User: I have a nanobody designed against a UPF0029 domain-containing protein from Phytophthora kernoviae.

Target sequence: MAIIRRSGVKLGPGGLIRAYGAAAQEVLEQAEIIDKVPTQFLRVRTSFSYVDVVKRACEHFTAEFVSQEFTQDATFTLSVPVHNTTQFVDFVKTKSSGRVEVEEL

Starting design: DVQLVESGGGSVQAGGSLRLSCAASGRTSDIETMAWFRQAPGKEREFVVAIKRSSGSTSYADSVKGRFTISVDNAKDTVYLQMNSLKPEDTAVYYCAAFSVGPNRRYFSFYWGLGTQVTVSS

The two are predicted to dock like this:
């Protein structure tokens, strides 16, 4: 996953800008290299009492929200970096005592 | 943040009607879905209905289909629940909820109102 989700670097006064110019360009070039990490879709189904667990997992493992369907349960379609998928699934299963269901699509 | 304020609850005899309102304020432009839930004493909060603001797409719990109708006034950031043919089992505190998605789709939040009591007597 491109863990660099924000392209901006906070720049200070002019002296810091010059000192950081070359470093900022290097960071942007590295961001371009890793910005296209492989992702896969997960379908996550949970009771509404565990939606916060899914939210926390998305924040921690850099998942992106694609869509949702709300019925008796909340069903989310998420885009998750492939290298984070095992950890994402382990997190939601552990924090929900197995109540959050995850399907790889 | 988003704040939700419900109104329109009250007491009614079986077969009657009530209309609930939920006004959203704060960062309402991020709200993607508005919904109603309910909780009877001693029971878990349960889903009643949801509406997606952009498409108007709705989803109803089976127990209320044909009797309840959700609508939204996007100009007022307000959702309504028309409840017809009310039954004693509809007695509950009704909670408005909003599902918000951040601008880059990496953050979402669920917001809840304080609830409004609906009592249906036989």
């Amino acid at each position: 996953m491109a863990i660099i989700r924000r392209s901006g670097v906070k720049l200070g006064p002019g002296g810091l800008i010059r000192a950081y110019g070359a470093a900022a360009q290097e960071v942007l070039e590295q961001a371009e290299i890793i910005d296209k990490v492989p992702t896969q879709f997960l379908r996550v189904r949970t009771s509404f009492s565990y939606v916060d667990v899914v939210k926390r997992a998305c924040e921690h493992f850099t998942a992106e929200f694609v869509s949702q369907e709300f019925t008796q349960d909340a069903t989310f379609t998420l885009s998750v970096p492939v290298h984070n998928t095992t950890q994402f699934v382990d997190f939601v299963k552990t924090k929900s005592s197995g109540r959050v269901e995850v399907e790889e699509l | 943040d988003v704040q939700l304020v419900e109104s329109g609850g009250g007491s009614v005899q079986a077969g009657g009607s009530l209309r609930l309102s939920c006004a959203a304020s704060g960062r309402t432009s991020d709200i993607e879905t508005m919904a109603w839930f309910r909780q009877a004493p001693g029971k878990e909060r349960e889903f009643v209905v949801a509406i997606k603001r952009s498409s108007g797409s709705t989803s109803y719990a089976d127990s209320v289909k044909g009797r309840f109708t959700i609508s939204v006034d996007n100009a007022k950031d307000t959702v309504y629940l028309q409840m017809n043919s009310l039954k004693p089992e509809d007695t509950a505190v009704y909670y408005c909820a909003a599902f918000s998605v951040g601008p880059n789709r990496r953050y979402f939040s669920f917001y809840w109102g304080l609830g409004t009591q609906v009592t249906v007597s036989s």

How does it sit?

Advisor: All structures and binding effects here come from computer prediction, not laboratory tests. Numbering is sequential along each chain, without an antibody scheme.

The nanobody covers a helix and neighboring strands. In CDR3, Phe99 lies against target Phe65, Gln68, Phe70 and Phe76, Phe108 reaches the helix, and Arg105 pairs backbone to backbone with target Phe65. Thr33 in CDR1 and Lys52 and Ser59 in CDR2 hydrogen-bond along the target strand carrying Gln68 and Phe70. Framework residues Phe37 and Phe47 meet target Phe48.

User: The first round combines K52Q, R106Y and F110E. Lys52 bonds to the target's Gln68 backbone, while in CDR3, Arg106 touches target Glu64 and Phe110 rests on target Phe48 and Phe70. What happens?

Advisor: Predicted binding is far weaker, and the pose shifts. Gln52 has no steady partner, Tyr106 only grazes the target, and Thr33 and Ser59 lose their hydrogen bonds. Glu110 forms a salt bridge with target Lys55 but sits near the like charge of target Asp52. A carboxylate probably suits this aromatic patch poorly, though any of the mutations could contribute.

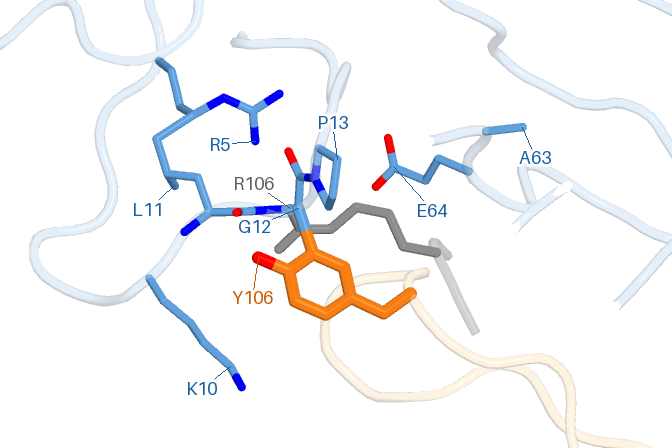
R106Y near target Pro13, Ala63 and Glu64, with the old side chain gray, the new one orange and target residues blue. In every panel, a dashed line is a polar contact in that particular model; the text goes by what most predictions agree on, which may be fewer bonds.

User: What about F108R on the starting design? Phe108 contacts target Val54, Lys55 and Phe76.

Advisor: It ranks far worse, and no reliable pose emerges. The ring probably fills a hydrophobic site between helix and strand, where arginine would bury a positive charge beside target Lys55.

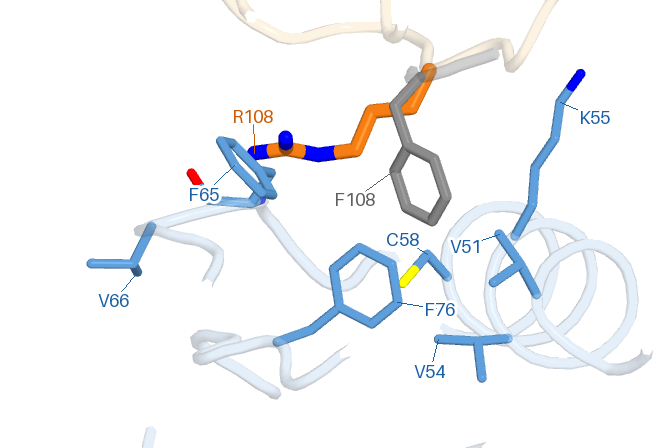
F108R, overlaid on the baseline pose, near target Val54, Lys55 and Phe76.

User: Next come A50S, F108G and S109L. Ala50 in CDR2 brushes target Phe70, Phe108 meets the helix, and Ser109 hydrogen-bonds to target Lys55.

Advisor: Together they are expected to hurt badly. Ser50 gains a bond to the target's Phe70 backbone, but Ser59 loses its own, and Gly108 and Leu109 hardly reach the target. The missing ring is a plausible cause, although it isn't isolated here.

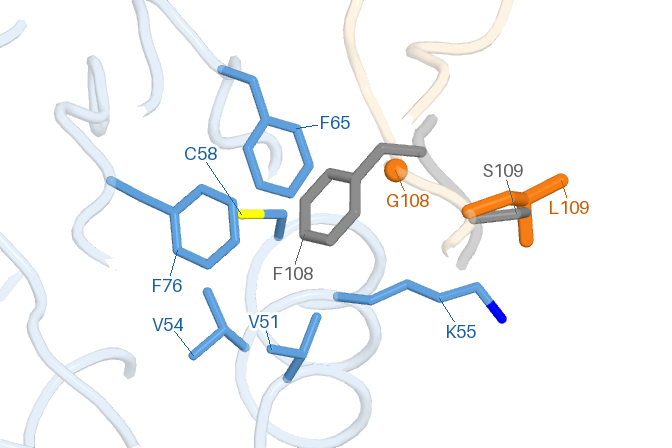
F108G and S109L beside target Val54, Lys55 and Phe65.

User: And F99P, V101F and R105G, all in CDR3? All three original residues touch target Phe65, and Arg105 also bonds to the backbone there.

Advisor: Predicted affinity decreases sharply. Pro99 keeps only target Gln68 and Phe70, Gly105 loses the backbone pairing, and the Lys52 and Ser59 bonds disappear. Phe101 reaches target Phe65 and Gln68, apparently without compensating. Proline and glycine may also reshape the loop.

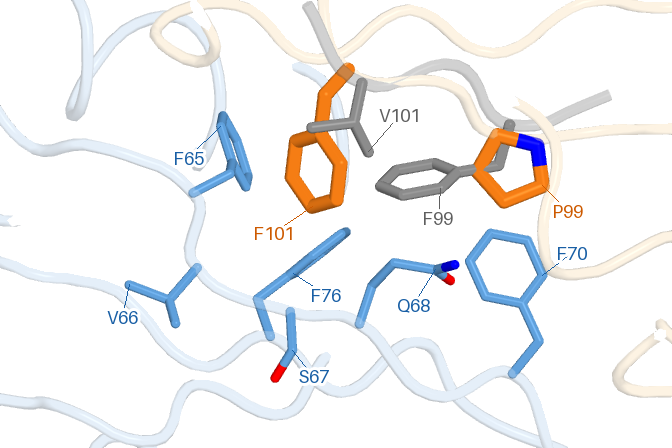
F99P and V101F near target Phe65, Gln68 and Phe70.

User: How do T33A, F99A and R106P fare? Thr33 bonds to target Gln68 and touches target Phe70, Phe99 sits among the target's aromatics, and Arg106 meets target Glu64.

Advisor: They rank far worse, with no dependable placement. The alanines remove a hydroxyl and a central ring while proline constrains the loop, so there are several possible causes.

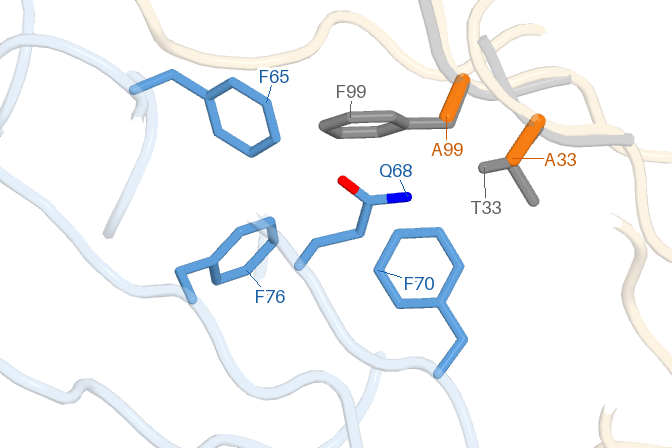
F99A and T33A, overlaid on the baseline pose, near target Gln68, Phe70 and Phe76.

User: Now N104D, S109N and F110L in CDR3. Asn104 has no steady contact, Ser109 bonds to target Lys55, and Phe110 lies on target Phe48 and Phe70.

Advisor: This set is predicted to stabilize the complex and becomes the baseline. Leu110 settles against target Val51, Asn109 only skims target Lys55, and Asp104 has no partner. Framework Phe47 picks up target Gln72. Leucine may fit well while keeping the patch hydrophobic, but the credit can't be divided.

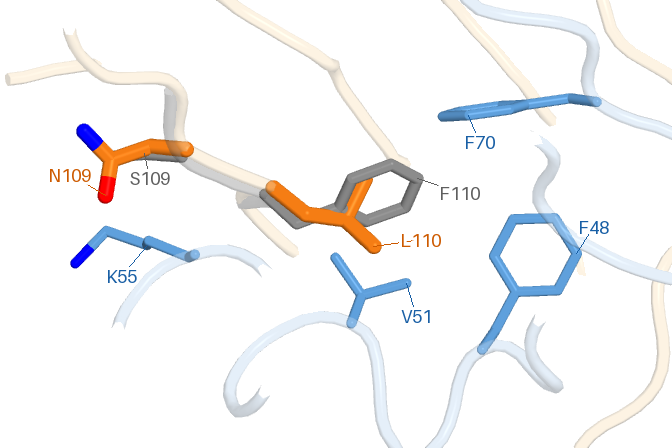
F110L and S109N near target Phe48, Val51, Lys55 and Phe70.

User: What does F99Y do to that baseline? Phe99 still contacts target Phe65, Gln68, Phe70 and Phe76.

Advisor: Predicted binding is weaker. Tyr99 keeps the same neighbors, so lost contacts don't explain it. The added hydroxyl may be awkward to bury in such nonpolar surroundings.

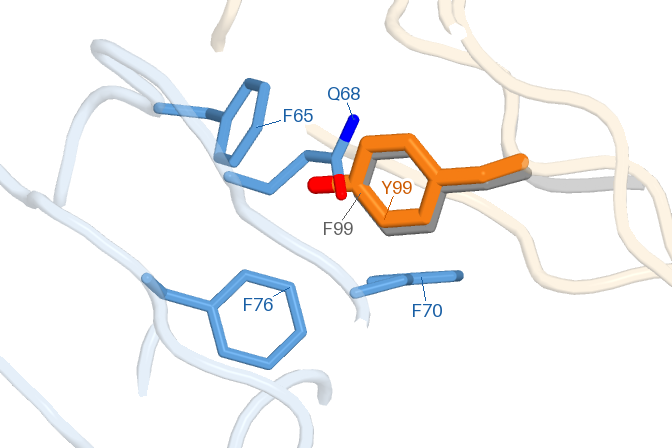
F99Y among target Phe65, Gln68, Phe70 and Phe76.

User: And E32M in CDR1? Glu32 makes only glancing contact with target Phe65 and Gln68.

Advisor: It ranks better and joins the baseline. Met32 lies against target Phe65, and Arg106 gains contact with target Thr62. A flexible, nonpolar side chain probably covers that ring more comfortably than a charged one.

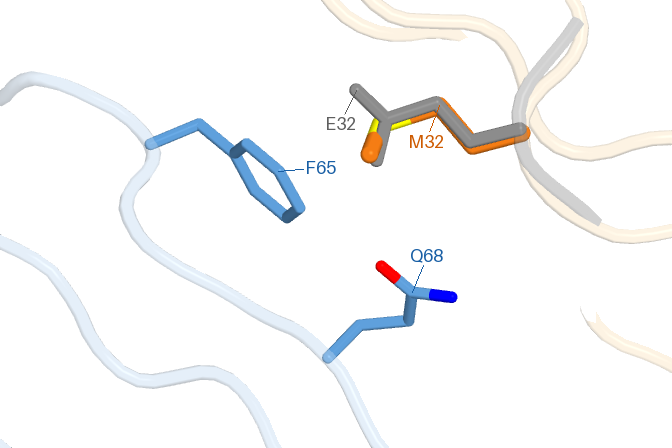
E32M beside target Phe65 and Gln68.

User: Next door is T33S. Thr33 hydrogen-bonds to target Gln68 and leans on target Phe70.

Advisor: That is expected to hurt. Ser33 keeps both interactions, but Met32 loses its contact with target Phe65. Threonine's methyl group may help hold CDR1 in position.

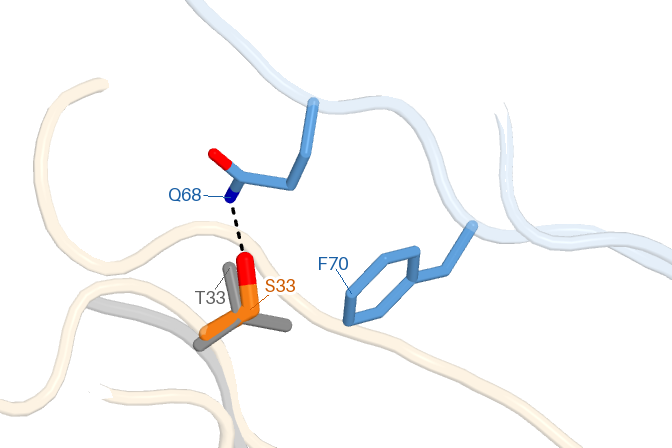
T33S near target Gln68 and Phe70.

User: What about P103R? Pro103 sits in CDR3 without a steady target contact.

Advisor: Predicted affinity is essentially unchanged, so the baseline stays. Arg103 finds no partner either, and probably faces solvent.

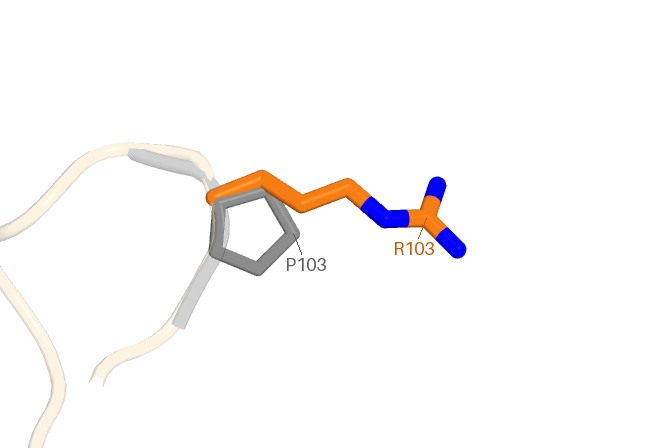
P103R, with no target residue close enough to draw.

User: Then F99L, R105L and L110I. Phe99 meets the aromatic cluster, Arg105 pairs with target Phe65, and Leu110 touches target Val51.

Advisor: The combination ranks far worse, and its pose is uncertain. Leucine may lack the broad, flat face that position 99 seems to need, but the other two mutations could also matter.

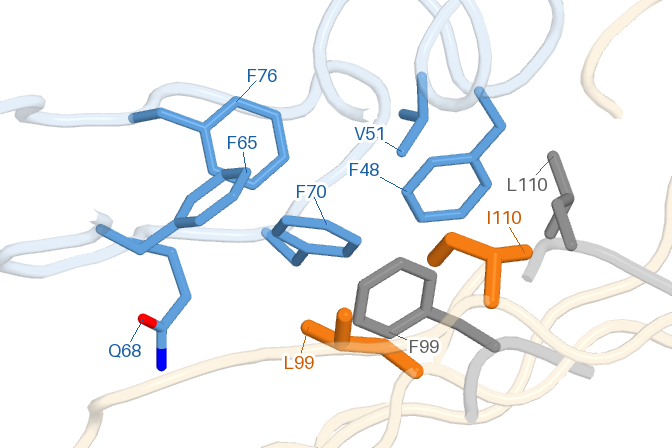
F99L and L110I near target Val51, Phe65, Phe70 and Phe76.

User: How does M34Y do? Met34, in CDR1, has no lasting contact with the target.

Advisor: It ranks about the same and isn't kept. Tyr34 also stays off the interface. Arg105 loses one bond to the target's Phe65 backbone and Tyr107 leaves target Glu59, at no evident cost.

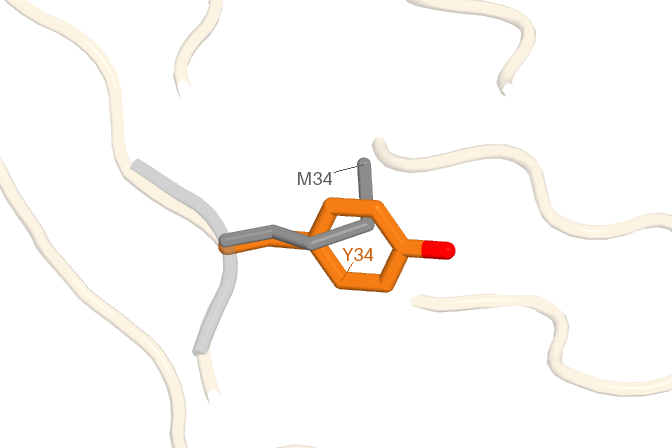
M34Y, with no target residue near enough to show.

User: Now S54I in CDR2, with G102S and P103R in CDR3. None of the original residues steadily touches the target.

Advisor: Predicted affinity increases, and all three enter the baseline. The new residues make no steady contacts either, but Arg106 gains a hydrogen bond to the target's Ala63 backbone. An indirect effect on loop shape is possible. P103R alone was neutral, which points toward the other mutations or the combination.

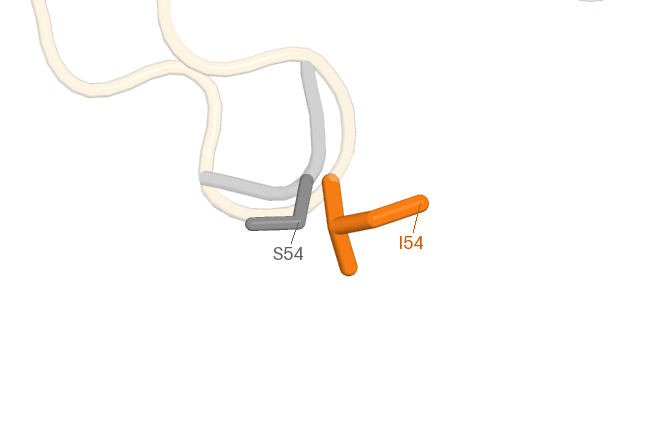
S54I, with no target residue within drawing range.

User: What of K52H, S59W and F108Q? Lys52 bonds to the target's Gln68 backbone and now forms a salt bridge with target Glu69. Ser59 bonds to the target's Phe70 backbone, and Phe108 contacts target Val54, Lys55, Cys58 and Phe76.

Advisor: They are predicted to destabilize the complex severely, leaving no trustworthy pose. Histidine would weaken the charge pairing, tryptophan replaces a small hydroxyl with bulk, and glutamine puts a polar group in the hydrophobic site. Each could contribute.

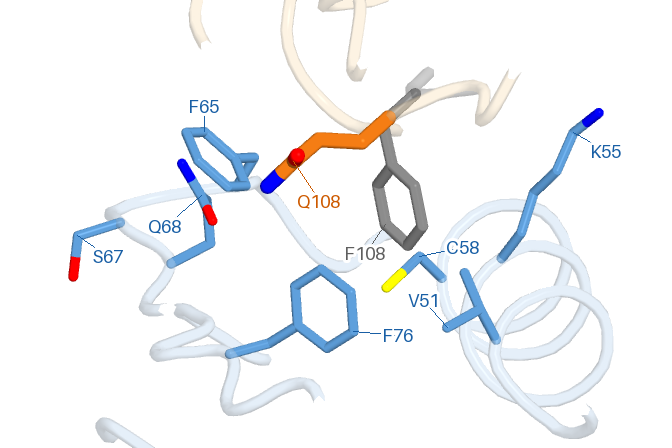
F108Q, overlaid on the baseline pose, near target Lys55, Cys58 and Phe76.

User: And S59Q, V101I and R106Y? Ser59 has that backbone bond, Val101 touches target Phe65, and Arg106 contacts target Thr62 and bonds to the target's Ala63 backbone.

Advisor: This variant ranks worse. Gln59 rests on target Thr71, Ile101 keeps target Phe65, and Tyr106 spreads over target Thr62, Ala63 and Glu64. The framework even gains bonds to target Gln72. Still, the hydrogen bonds from positions 59 and 106 are gone, which may outweigh the added contact.

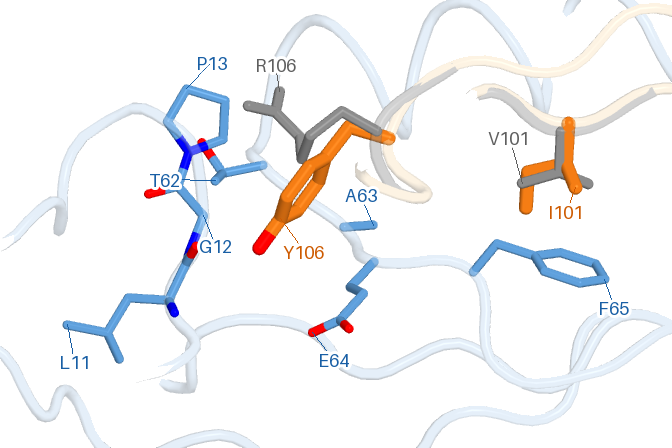
R106Y and V101I near target Thr62, Ala63, Glu64 and Phe65.

User: What about R106I alone, at that same contact with target Thr62 and Ala63?

Advisor: Predicted binding is weaker. Ile106 touches target Lys10 instead, and the backbone bond is lost. Arginine's reach and hydrogen-bond donors probably suit this polar edge.

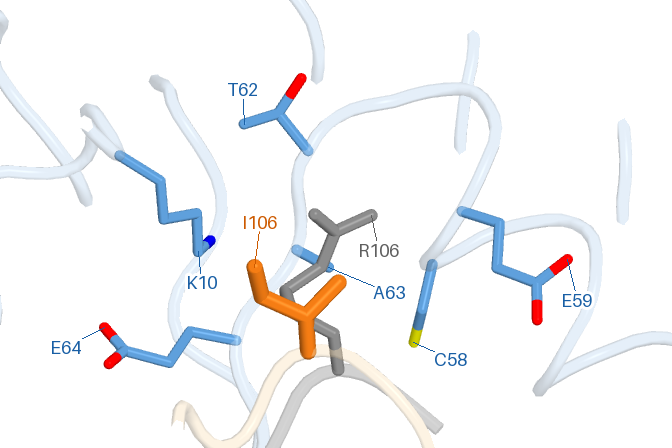
R106I near target Lys10, Thr62 and Ala63.

User: And R105K? Arg105 now forms a salt bridge with target Glu64, besides touching and backbone-pairing with target Phe65.

Advisor: The ranking hardly moves, and arginine stays. Lys105 keeps both interactions with target Phe65 but drops the salt bridge, suggesting that this particular charge pair adds little.

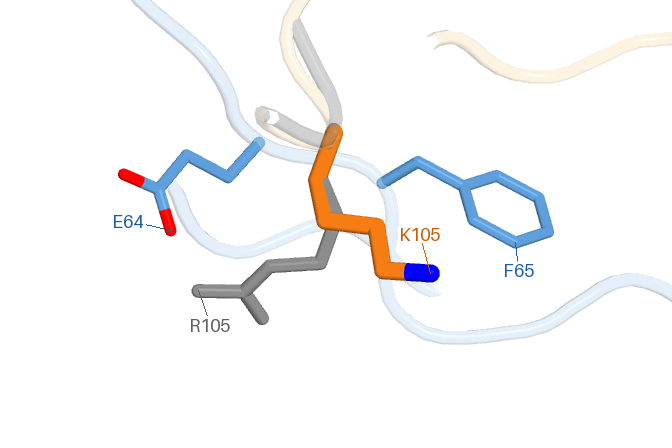
R105K beside target Glu64 and Phe65.

User: Then T33V, S59K and F99M. Thr33 bonds to target Gln68, Ser59 bonds to the target's Phe70 backbone, and Phe99 meets the aromatic cluster.

Advisor: Predicted affinity decreases steeply, and the pose can't be assigned with confidence. Two hydrogen-bonding hydroxyls and the central ring go at once, so no single loss can be blamed.

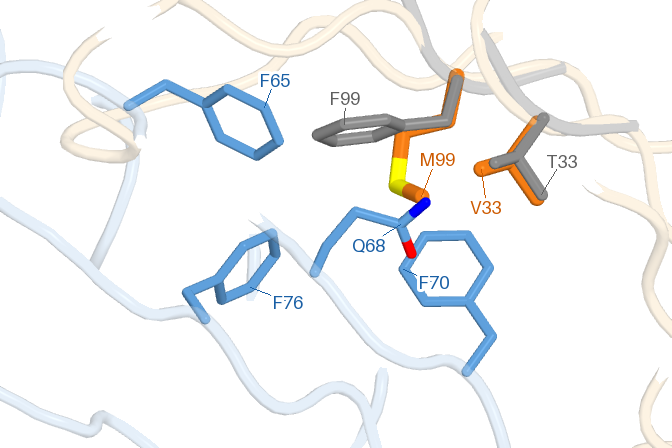
F99M and T33V, overlaid on the baseline pose, near target Phe65, Gln68 and Phe70.

User: Which design comes out best overall?

Advisor: The one carrying E32M, S54I, G102S, P103R, N104D, S109N and F110L. It ranks far better than the start, with a confidently predicted interface. In this model, Asn109 hydrogen-bonds to target Lys55 and Leu110 rests on target Phe70.

Final design: DVQLVESGGGSVQAGGSLRLSCAASGRTSDIMTMAWFRQAPGKEREFVVAIKRISGSTSYADSVKGRFTISVDNAKDTVYLQMNSLKPEDTAVYYCAAFSVSRDRRYFNLYWGLGTQVTVSS

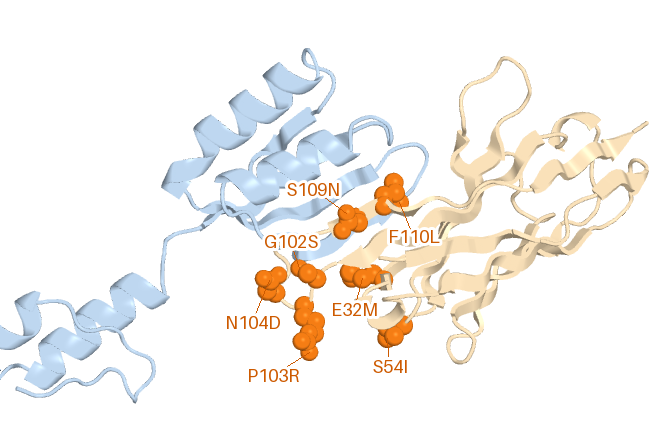
The final complex, with the target pale blue, the binder pale orange and side chains that differ from the start as orange spheres.

User: So what does this target want from a binder?

Advisor: The predictions favor a hydrophobic center, with phenylalanine at binder position 99 against target Phe65, Phe70 and Phe76, and another at 108 against the helix. Every variant replacing either ranks lower, including the single mutations F99Y and F108R. Around them, methionine at 32 suits target Phe65, and leucine at 110 appears compatible with the nearby nonpolar surface.

They also favor hydrogen bonds along the target's strands: threonine at 33 for the Gln68 side chain, arginine at 106 for the Ala63 backbone, and backbone pairing from position 105, where arginine and lysine both serve. Lys52 and Ser59 look worth keeping, though they are only changed alongside other residues. Positions 34 and 103 tolerate the substitutions tried.

What the predictions discourage is putting charged or polar groups into the hydrophobic center, shrinking its rings, or trading hydrogen bonds at the edge for bulk.